# Mutating an antibody Fv against a Synergistales DUF1659 protein

The starting design was an antibody Fv set against a DUF1659 domain-containing protein from Synergistales.

Starting design: VH: QVQLVQSGAEVKKPGASVKVSCKASGYTLLLAYTHWVRQAPGQGLEWMGETLAFLGTETYNEKFKGKATMTRDTSTSTAYMELSSLRSEDTAVYYCTIEYLEDNKLAYWGQGTLVTVSS VL: DIVMTQTPLSLSVTPGQPASISCRSSQSLLDPNGDNYLEWYLQKPGQSPKLLIYKASNRLSGVPDRFSGSGSGTGFTLKISRVEAEDVGVYYCFQNLESPLTFGGGTKLEIK

Target sequence: MASYIPVQSRLNIRVQVGTDAEGKPVLANLNIRDIDPAATAEAIASVTQAIGSLLAYPVVDTYKIDTDELDTAA

A model of the two together, with the target as the first chain:
């Protein structure tokens, strides 16, 4: 029976840091390494909001990126 | 501007421990990774680990787990790295460097601390 | 672990001539939002490493414009359009996408 074994997870967060001359948002990417692979969406949303508030930038979107090992022996 | 000032060179005997400090001036460490990087004599750069004060997390390169312990004192903006059970192979220059979350670039480096392990 | 492979291991360059250093990563350094988490450093003799380029192509403020970075995904290049004596040292690429963070093996630049 195969299974996935979590190896590591990271967040990629986009925030709006300004507006260009045409009125379009200017975005910046943040990478946060080694978050808990089992973190709930609620916990990730809370962390993301806290970071946006501390930086004074609105959060546009957030990706949780997971690396899993495929275990074919289980 | 941000400056990182590390503690001075150390000469230690095998089996001892050493604690290297890295004081940041001009900014707080809350939304920043602090990294430690090792360079043995005549060798390249080797990442040892990172801490992030905001999340209270530490991530070590597996090679240095059990050897290195990374801590911080946010009230003094000082990061620490302790090396235990020193061996001659631990002789190296140890650098601290800062990566702010908002730009993810390691732009600020300490001057390095030479740790020499000899009998 | 993401392995970073630099070529060449060393360069000997006449002042005023261009130089090019390659870095390959064993996995893509491109994130979903379009940034490559690849940095270039110069370590001059007896000094700390100095950041030159971050996110593959962004020159750090104060770095001369003769330095440029390019590439995406798994292949990256640092170019020096006209080498000067002050450029002597060891160049490292570095990925800060995932732990463990990893350096390339270094490329030594010398003036001949």
């Amino acid at each position: 029976m195969a299974s996935y074994i979590p190896v590591q997870s990271r967040l990629n967060i986009r925030v709006q840091v300004g507006t260009d001359a045409e009125g379009k948002p200017v975005l910046a990417n943040l990478n946060i390494r080694d978050i808990d692979p089992a973190a709930t969406a609620e916990a990730i949303a809370s962390v993301t909001q806290a970071i946006g508030s501390l930086l004074a930038y609105p959060v546009v979107d957030t990706y949780k990126i997971d690396t899993d090992e495929l275990d074919t022996a289980a | 501007q941000v400056q990182l000032v590390q503690s001075g060179a150390e000469v230690k005997k095998p089996g001892a421990s050493v604690k290297v400090s890295c004081k940041a001036s001009g900014y707080t460490l809350l939304l920043a990774y602090t990294h430690w990087v090792r360079q043995a004599p005549g060798q390249g750069l080797e990442w040892m680990g990172e801490t992030l004060a905001f999340l209270g997390t530490e991530t070590y390169n597996e090679k240095f787990k059990g050897k290195a312990t990374m801590t911080r004192d946010t009230s003094t903006s000082t990061a620490y790295m302790e090396l235990s059970s020193l061996r001659s192979e631990d002789t190296a220059v140890y650098y601290c460097t800062i990566e702010y979350l908002e730009d993810n670039k390691l732009a600020y480096w300490g001057q390095g601390t030479l740790v020499t392990v000899s009998s | 672990d993401i392995v970073m492979t630099q070529t060449p291991l060393s360069l000997s360059v006449t002042p005023g001539q261009p130089a090019s250093i390659s870095c390959r990563s064993s996995q893509s350094l491109l994130d979903p939002n379009g940034d490559n988490y690849l940095e270039w450093y110069l370590q001059k003799p007896g000094q700390s490493p100095k950041l030159l380029i971050y996110k593959a192509s962004n020159r750090l403020s104060g770095v001369p414009d003769r330095f440029s970075g390019s590439g995406s995904g798994t292949g990256f290049t640092l170019k020096i359009s006209r080498v000067e004596a002050e450029d002597v040292g060891v160049y490292y690429c570095f990925q800060n996408l995932e732990s463990p963070l990893t350096f390339g093996g270094g490329t030594k630049l010398e003036i001949k």

Nothing was measured at the bench: all structures and binding outcomes were computed. Numbering is sequential along each chain; binder residues carry VH or VL, and unprefixed residues are the target's.

VH L31, VH F54 and VH L55 covered a hydrophobic helical patch comprising V47, A50, I51, L54 and L55. VH E50 and VH E99 formed salt bridges with R33, while the VL loops lay across the strands bearing R10, N12, N29 and N31. Each mutant was compared with the incumbent, the best design so far.

## VH T59V, VH E102N, VH N104S

VH T59 had hydrogen-bonded to D34 and VH N104 to the N31 backbone, while VH E102 rested against L55. The mutant was about as good a predicted binder as the start, which stayed. Valine and asparagine preserved the packing, but serine only grazed the strand. The lost hydrogen bonds seemed to matter little.

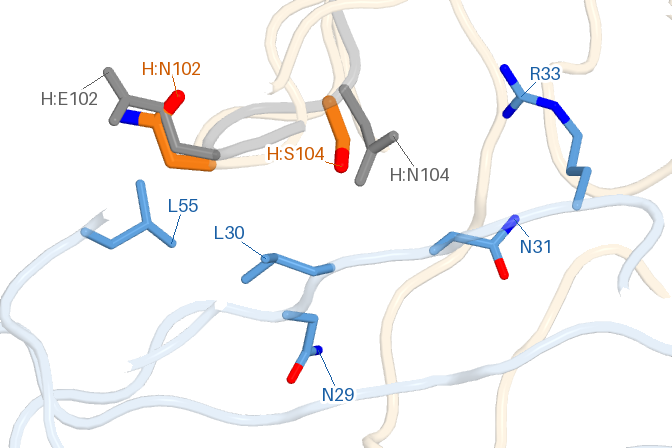
VH N104S and VH E102N near N29, N31 and L55, with old side chains gray, new ones orange and target residues blue. Throughout, dashed lines are the polar contacts of just the one model drawn; the text follows the consensus of the predictions, so the two can differ.

## VH T59G, VH N104Y

The same partners of D34 and N31 became glycine and tyrosine. In silico, performance hardly moved. Both replacements made only glancing contact, and VH E50 and VH T57 settled against D34, perhaps compensating.

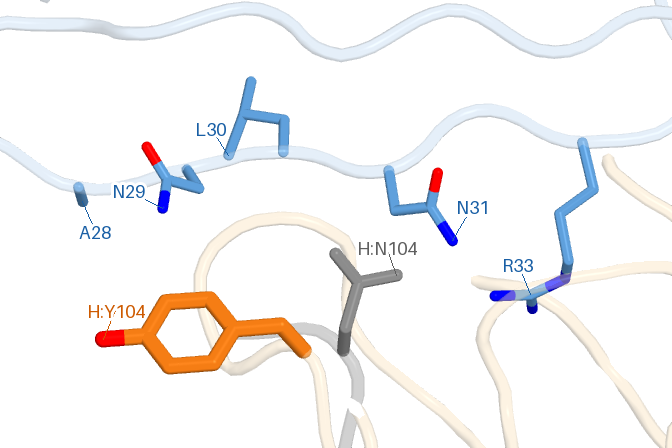
VH N104Y beside A28, N29 and N31.

## VH L55D, VL Y37F, VL E98Q

The original residues touched V47, N31 and Q8, respectively. By the model, binding was about as likely as before. Aspartate found no stable partner, phenylalanine stayed on N31, and glutamine met Q8 without the former hydrogen bond. Added VH packing on L30, I51 and L54 may have offset the losses.

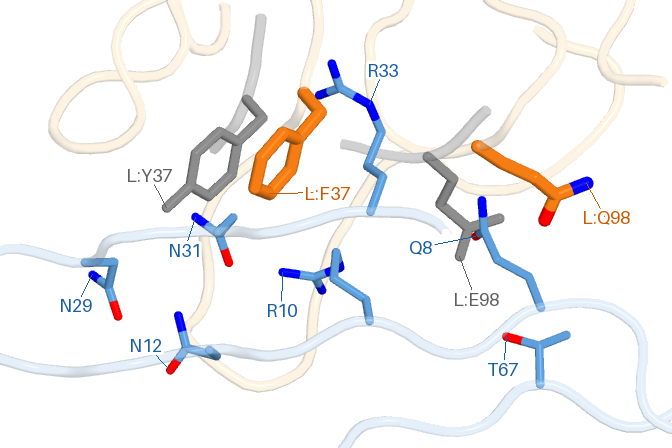
VL E98Q and VL Y37F with Q8, R10 and N31.

## VL L97D, VL S99E

VL L97 had lain against R10, its backbone bonded to N31; VL S99 had hydrogen-bonded to Q8 and D34. This pair gave a poorer predicted binder. Salt bridges formed with R10 and R33, but the leucine's contacts disappeared and VL E99 sat near the acidic D34. Repulsion and the cost of stripping water from charges may have outweighed the new pairings.

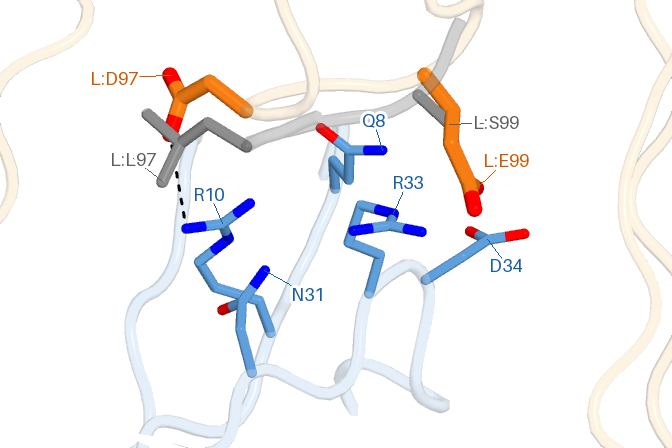
VL S99E and VL L97D among R10, R33 and D34.

## VL D35W, VL N96H

VL D35 had hydrogen-bonded to N29, and the VL N96 backbone to R33. The mutant outperformed the start in silico and became the incumbent. Tryptophan covered A28 and N29, histidine kept the backbone bond, and VL D31 and VL N33 gained bonds to N29. Either mutation could have improved how the loops sat.

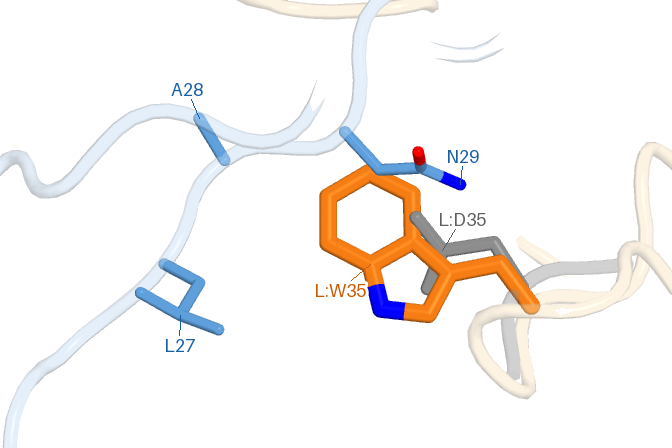
VL D35W beside L27, A28 and N29.

## VH L101E, VL L97E

Glutamates replaced VH L101, which contacted L30 and I32, and VL L97, which contacted R10 and N31. The result was far less likely to bind, by the model. No reliable pose emerged, leaving the new contacts unknown. A charge facing hydrophobic L30 and I32 was a plausible liability, as was losing the leucine on R10.

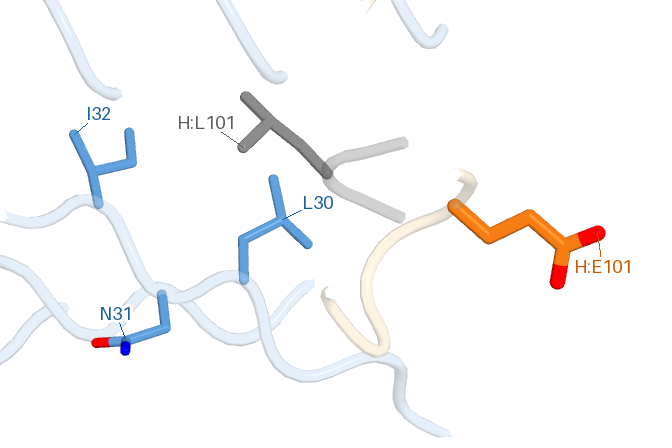
VH L101E laid onto the earlier design's pose, near L30, N31 and I32.

## VL P32I, VL W35D

VL P32 had touched I65, and VL W35 had covered A28 and N29. The mutant matched the incumbent in silico and was not kept. Isoleucine reached N12 and Y63, and the restored aspartate bonded to N29. Tryptophan thus looked replaceable, hinting that VL H96 had contributed to the earlier gain.

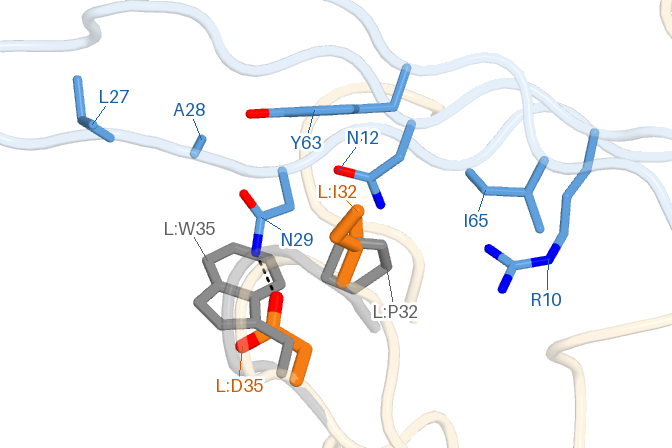
VL P32I and VL W35D with N12, N29, Y63 and I65.

## VH E99D, VL L97Y, VL L101S

VH E99 and VL L101 had both engaged R33, while VL L97 lay on R10. A much poorer predicted binder resulted. Aspartate retained the salt bridge and tyrosine still met R10, but serine lost touch with the target, and the backbone bond from VL position 97 to N31 vanished. A looser enclosure of R33 may have contributed.

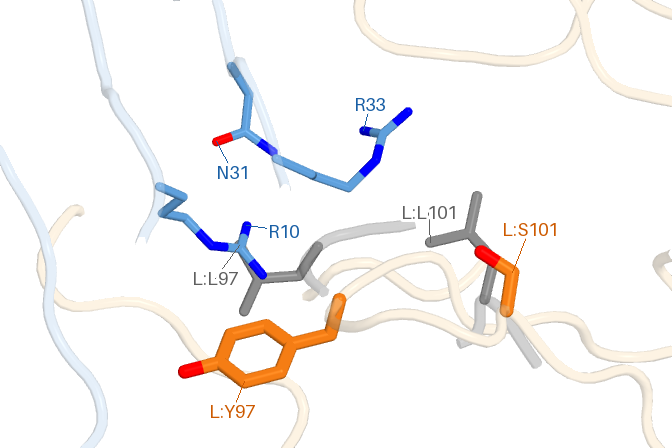
VL L97Y and VL L101S near R10, N31 and R33.

## VH F54V, VL L97N

VH F54 had spanned A50, I51 and L54, and VL L97 had flanked R10. The mutant was expected to be a weaker binder. Valine scarcely reached the helix, and asparagine exchanged packing for hydrogen bonds to R10. Reduced nonpolar contact at either site could explain the decline.

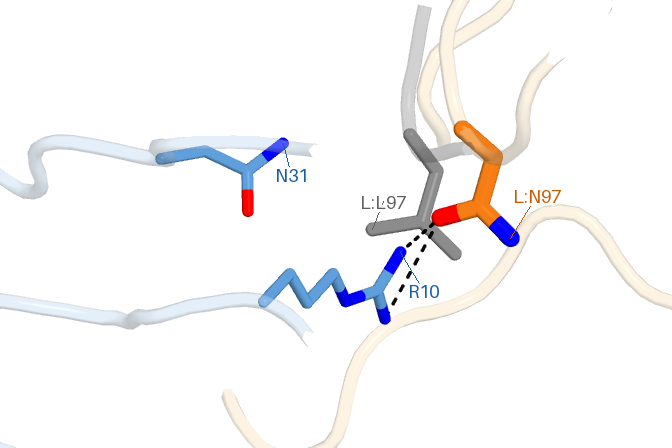
VL L97N beside R10 and N31.

## VH E102L, VH N104G, VL W35D

In the incumbent, VH E102 touched L55, VH N104 bonded to the N29 backbone, and VL W35 lay over A28 and N29. The model made this mutant more likely to bind, and all three mutations were carried forward. Leucine contacted both L55 and Y57, glycine had no lasting contact, and aspartate again bonded to N29. Leucine probably suited that nonpolar surface better than glutamate, although its effect was not isolated.

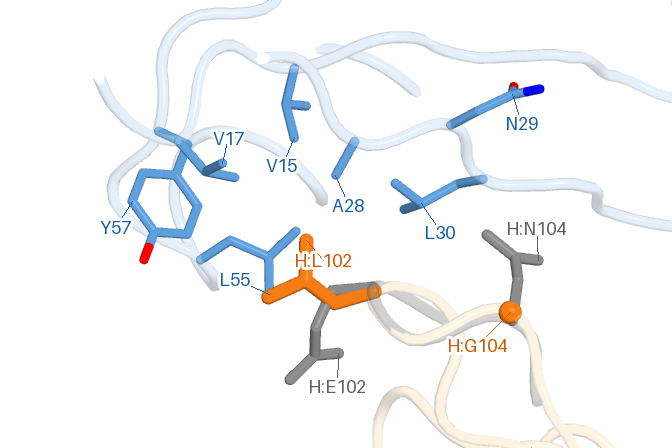
VH E102L and VH N104G with N29, L55 and Y57.

## VH L101M, VL L97D, VL S99G

VH L101 had sat on L30 and I32, VL L97 on R10, and VL S99 had bonded to D34. The combination underperformed badly in silico. Methionine kept the leucine's partners. Aspartate paired with R10, but VL E98 lost its own salt bridge there and VH L102 left Y57. The new acid may merely have displaced an existing pairing while sacrificing packing.

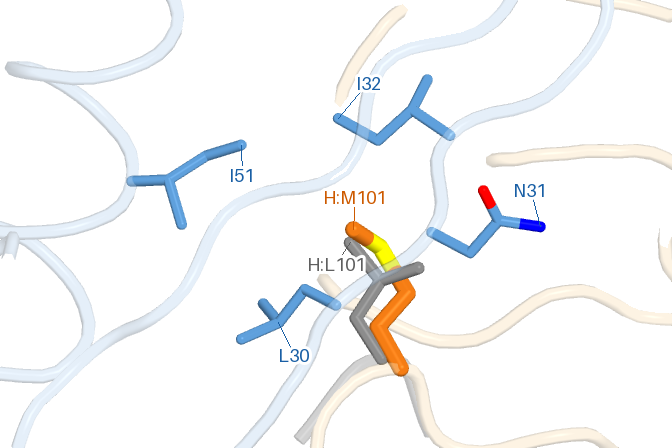
VH L101M near L30, I32 and I51.

## VH L101R, VH L102Y

These neighboring leucines had covered L30, I32, L55 and Y57. Replacing them was expected to give a far weaker binder. Arginine only brushed the target, while tyrosine took over L30 and I32, kept L55 and made a backbone bond to N31. The loop apparently rearranged to keep a charge off the hydrophobic surface.

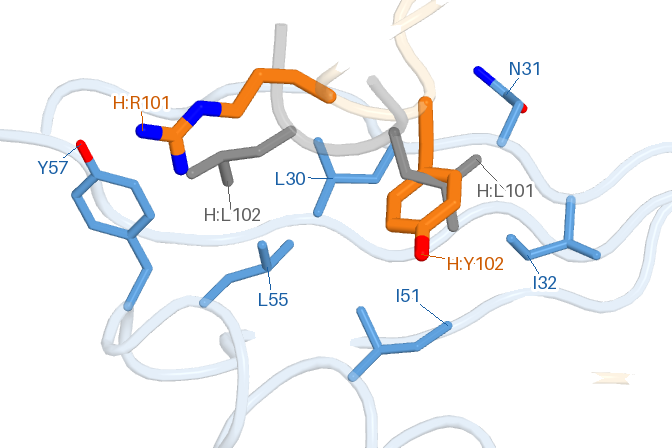
VH L102Y and VH L101R near L30, I32, L55 and Y57, with the old binder laid onto the new pose.

## VL P32I, VL N33G

VL P32 had contacted Y63 and I65, and VL N33 had hydrogen-bonded to N12, R14 and N29. The mutant was a better predicted binder and took over as incumbent. Isoleucine lay against N12 and Y63, the glycine backbone bonded to N29, and VL D31 gained a salt bridge with R10. Because VL P32I had earlier appeared in a neutral mutant, glycine may have helped the loop settle, though the backgrounds differed.

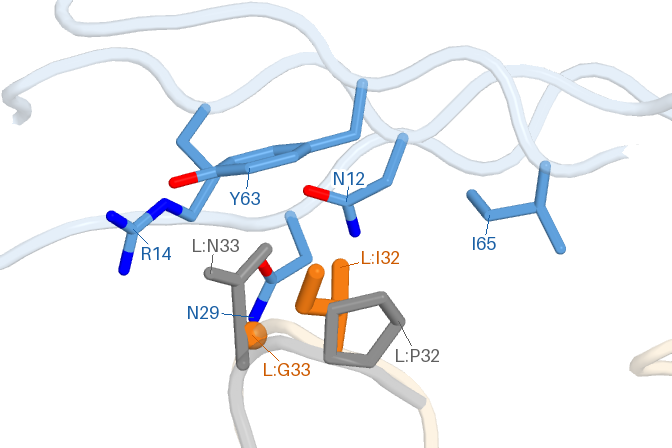
VL N33G and VL P32I among N12, R14, N29 and Y63.

## VH L31I, VL D35E

VH L31 had touched L54 and L55, and VL D35 had bonded to N29. Expected binding strength was essentially unchanged, so the incumbent stayed. Both replacements kept those partners, as their similar chemistry would suggest, though VL G33 lost its bond to N29.

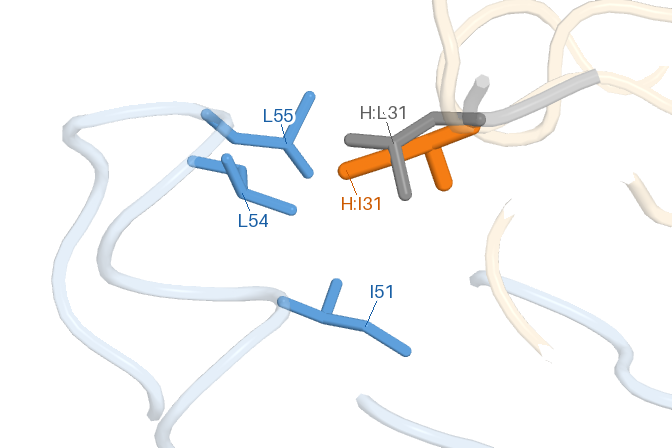
VH L31I beside I51, L54 and L55.

## VH E99D, VL L97N

VH E99 had paired with R33, and VL L97 had contacted R10 and N31. By the model, the mutant was less likely to bind. The shorter acid hardly reached R33 this time. Asparagine hydrogen-bonded to R10, which lost its salt bridges to VL D31 and VL E98. Disruption around either arginine could have been responsible.

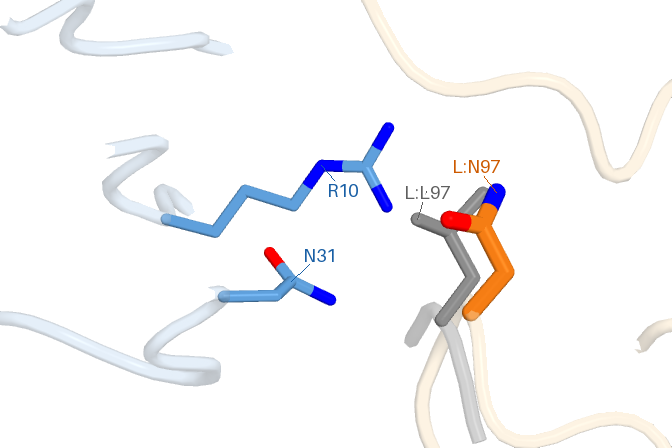
VL L97N with R10 and N31.

## VH Y33E, VL L97Q

VH Y33 had leaned on R33 and bonded to its backbone; VL L97 had met R10 and N31. This mutant underperformed the incumbent in silico. Glutamate made a salt bridge with R33, and glutamine preserved the leucine's contacts. Losing the aromatic ring or adding polarity beside R10 may have hurt, but the contacts did not settle which.

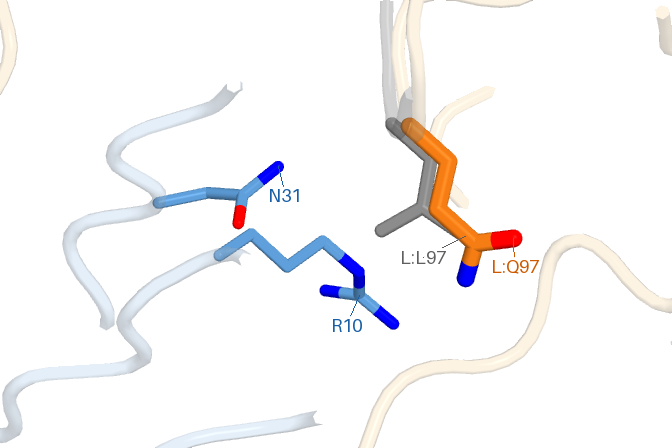
VL L97Q near R10 and N31.

## The final design

The best design came from the VL P32I, VL N33G mutant and also carried VH E102L, VH N104G and VL N96H, with VL D35 restored. It was a far better predicted binder than the start, with a confidently modelled interface.

Final sequence: VH: QVQLVQSGAEVKKPGASVKVSCKASGYTLLLAYTHWVRQAPGQGLEWMGETLAFLGTETYNEKFKGKATMTRDTSTSTAYMELSSLRSEDTAVYYCTIEYLLDGKLAYWGQGTLVTVSS VL: DIVMTQTPLSLSVTPGQPASISCRSSQSLLDIGGDNYLEWYLQKPGQSPKLLIYKASNRLSGVPDRFSGSGSGTGFTLKISRVEAEDVGVYYCFQHLESPLTFGGGTKLEIK

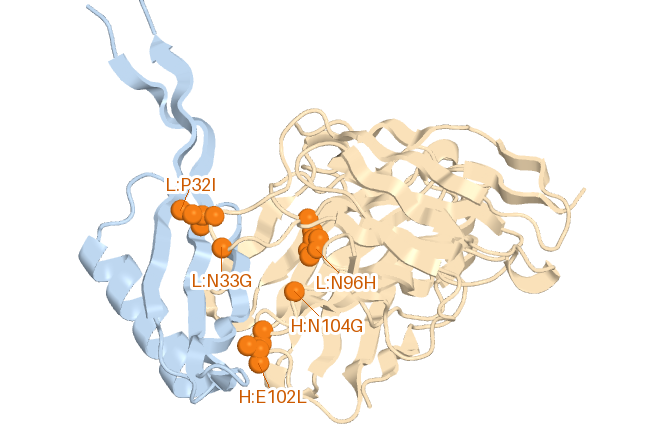
The final complex, with the target pale blue, the binder pale orange and side chains that differ from the start as orange spheres.

## What this target wants

The predictions favored hydrophobic side chains over the helix and nearby residues: VH F54 on A50, I51 and L54, leucine or isoleucine at VH position 31, VH L101 on L30 and I32, and VH L102 on L55 and Y57.

At the target's arginines, they favored acids combined with packing. R33 paired with VH E50 and VH E99, flanked by VH Y33 and VL L101; R10 paired with VL D31 and VL E98 beside VL L97. Along the strands, the preferred design used VL I32 for packing, the backbones of VL G33 and VL H96 for hydrogen bonds, and an acid at VL position 35. VH positions 59 and 104 tolerated varied side chains.

The predictions argued against putting a charge at VH position 101, shrinking VH F54 or trimming the residues around R33. Every mutant that replaced VL L97 also fared worse, even with a new salt bridge. Each carried other mutations too, so the evidence was indirect, but it consistently favored keeping that leucine.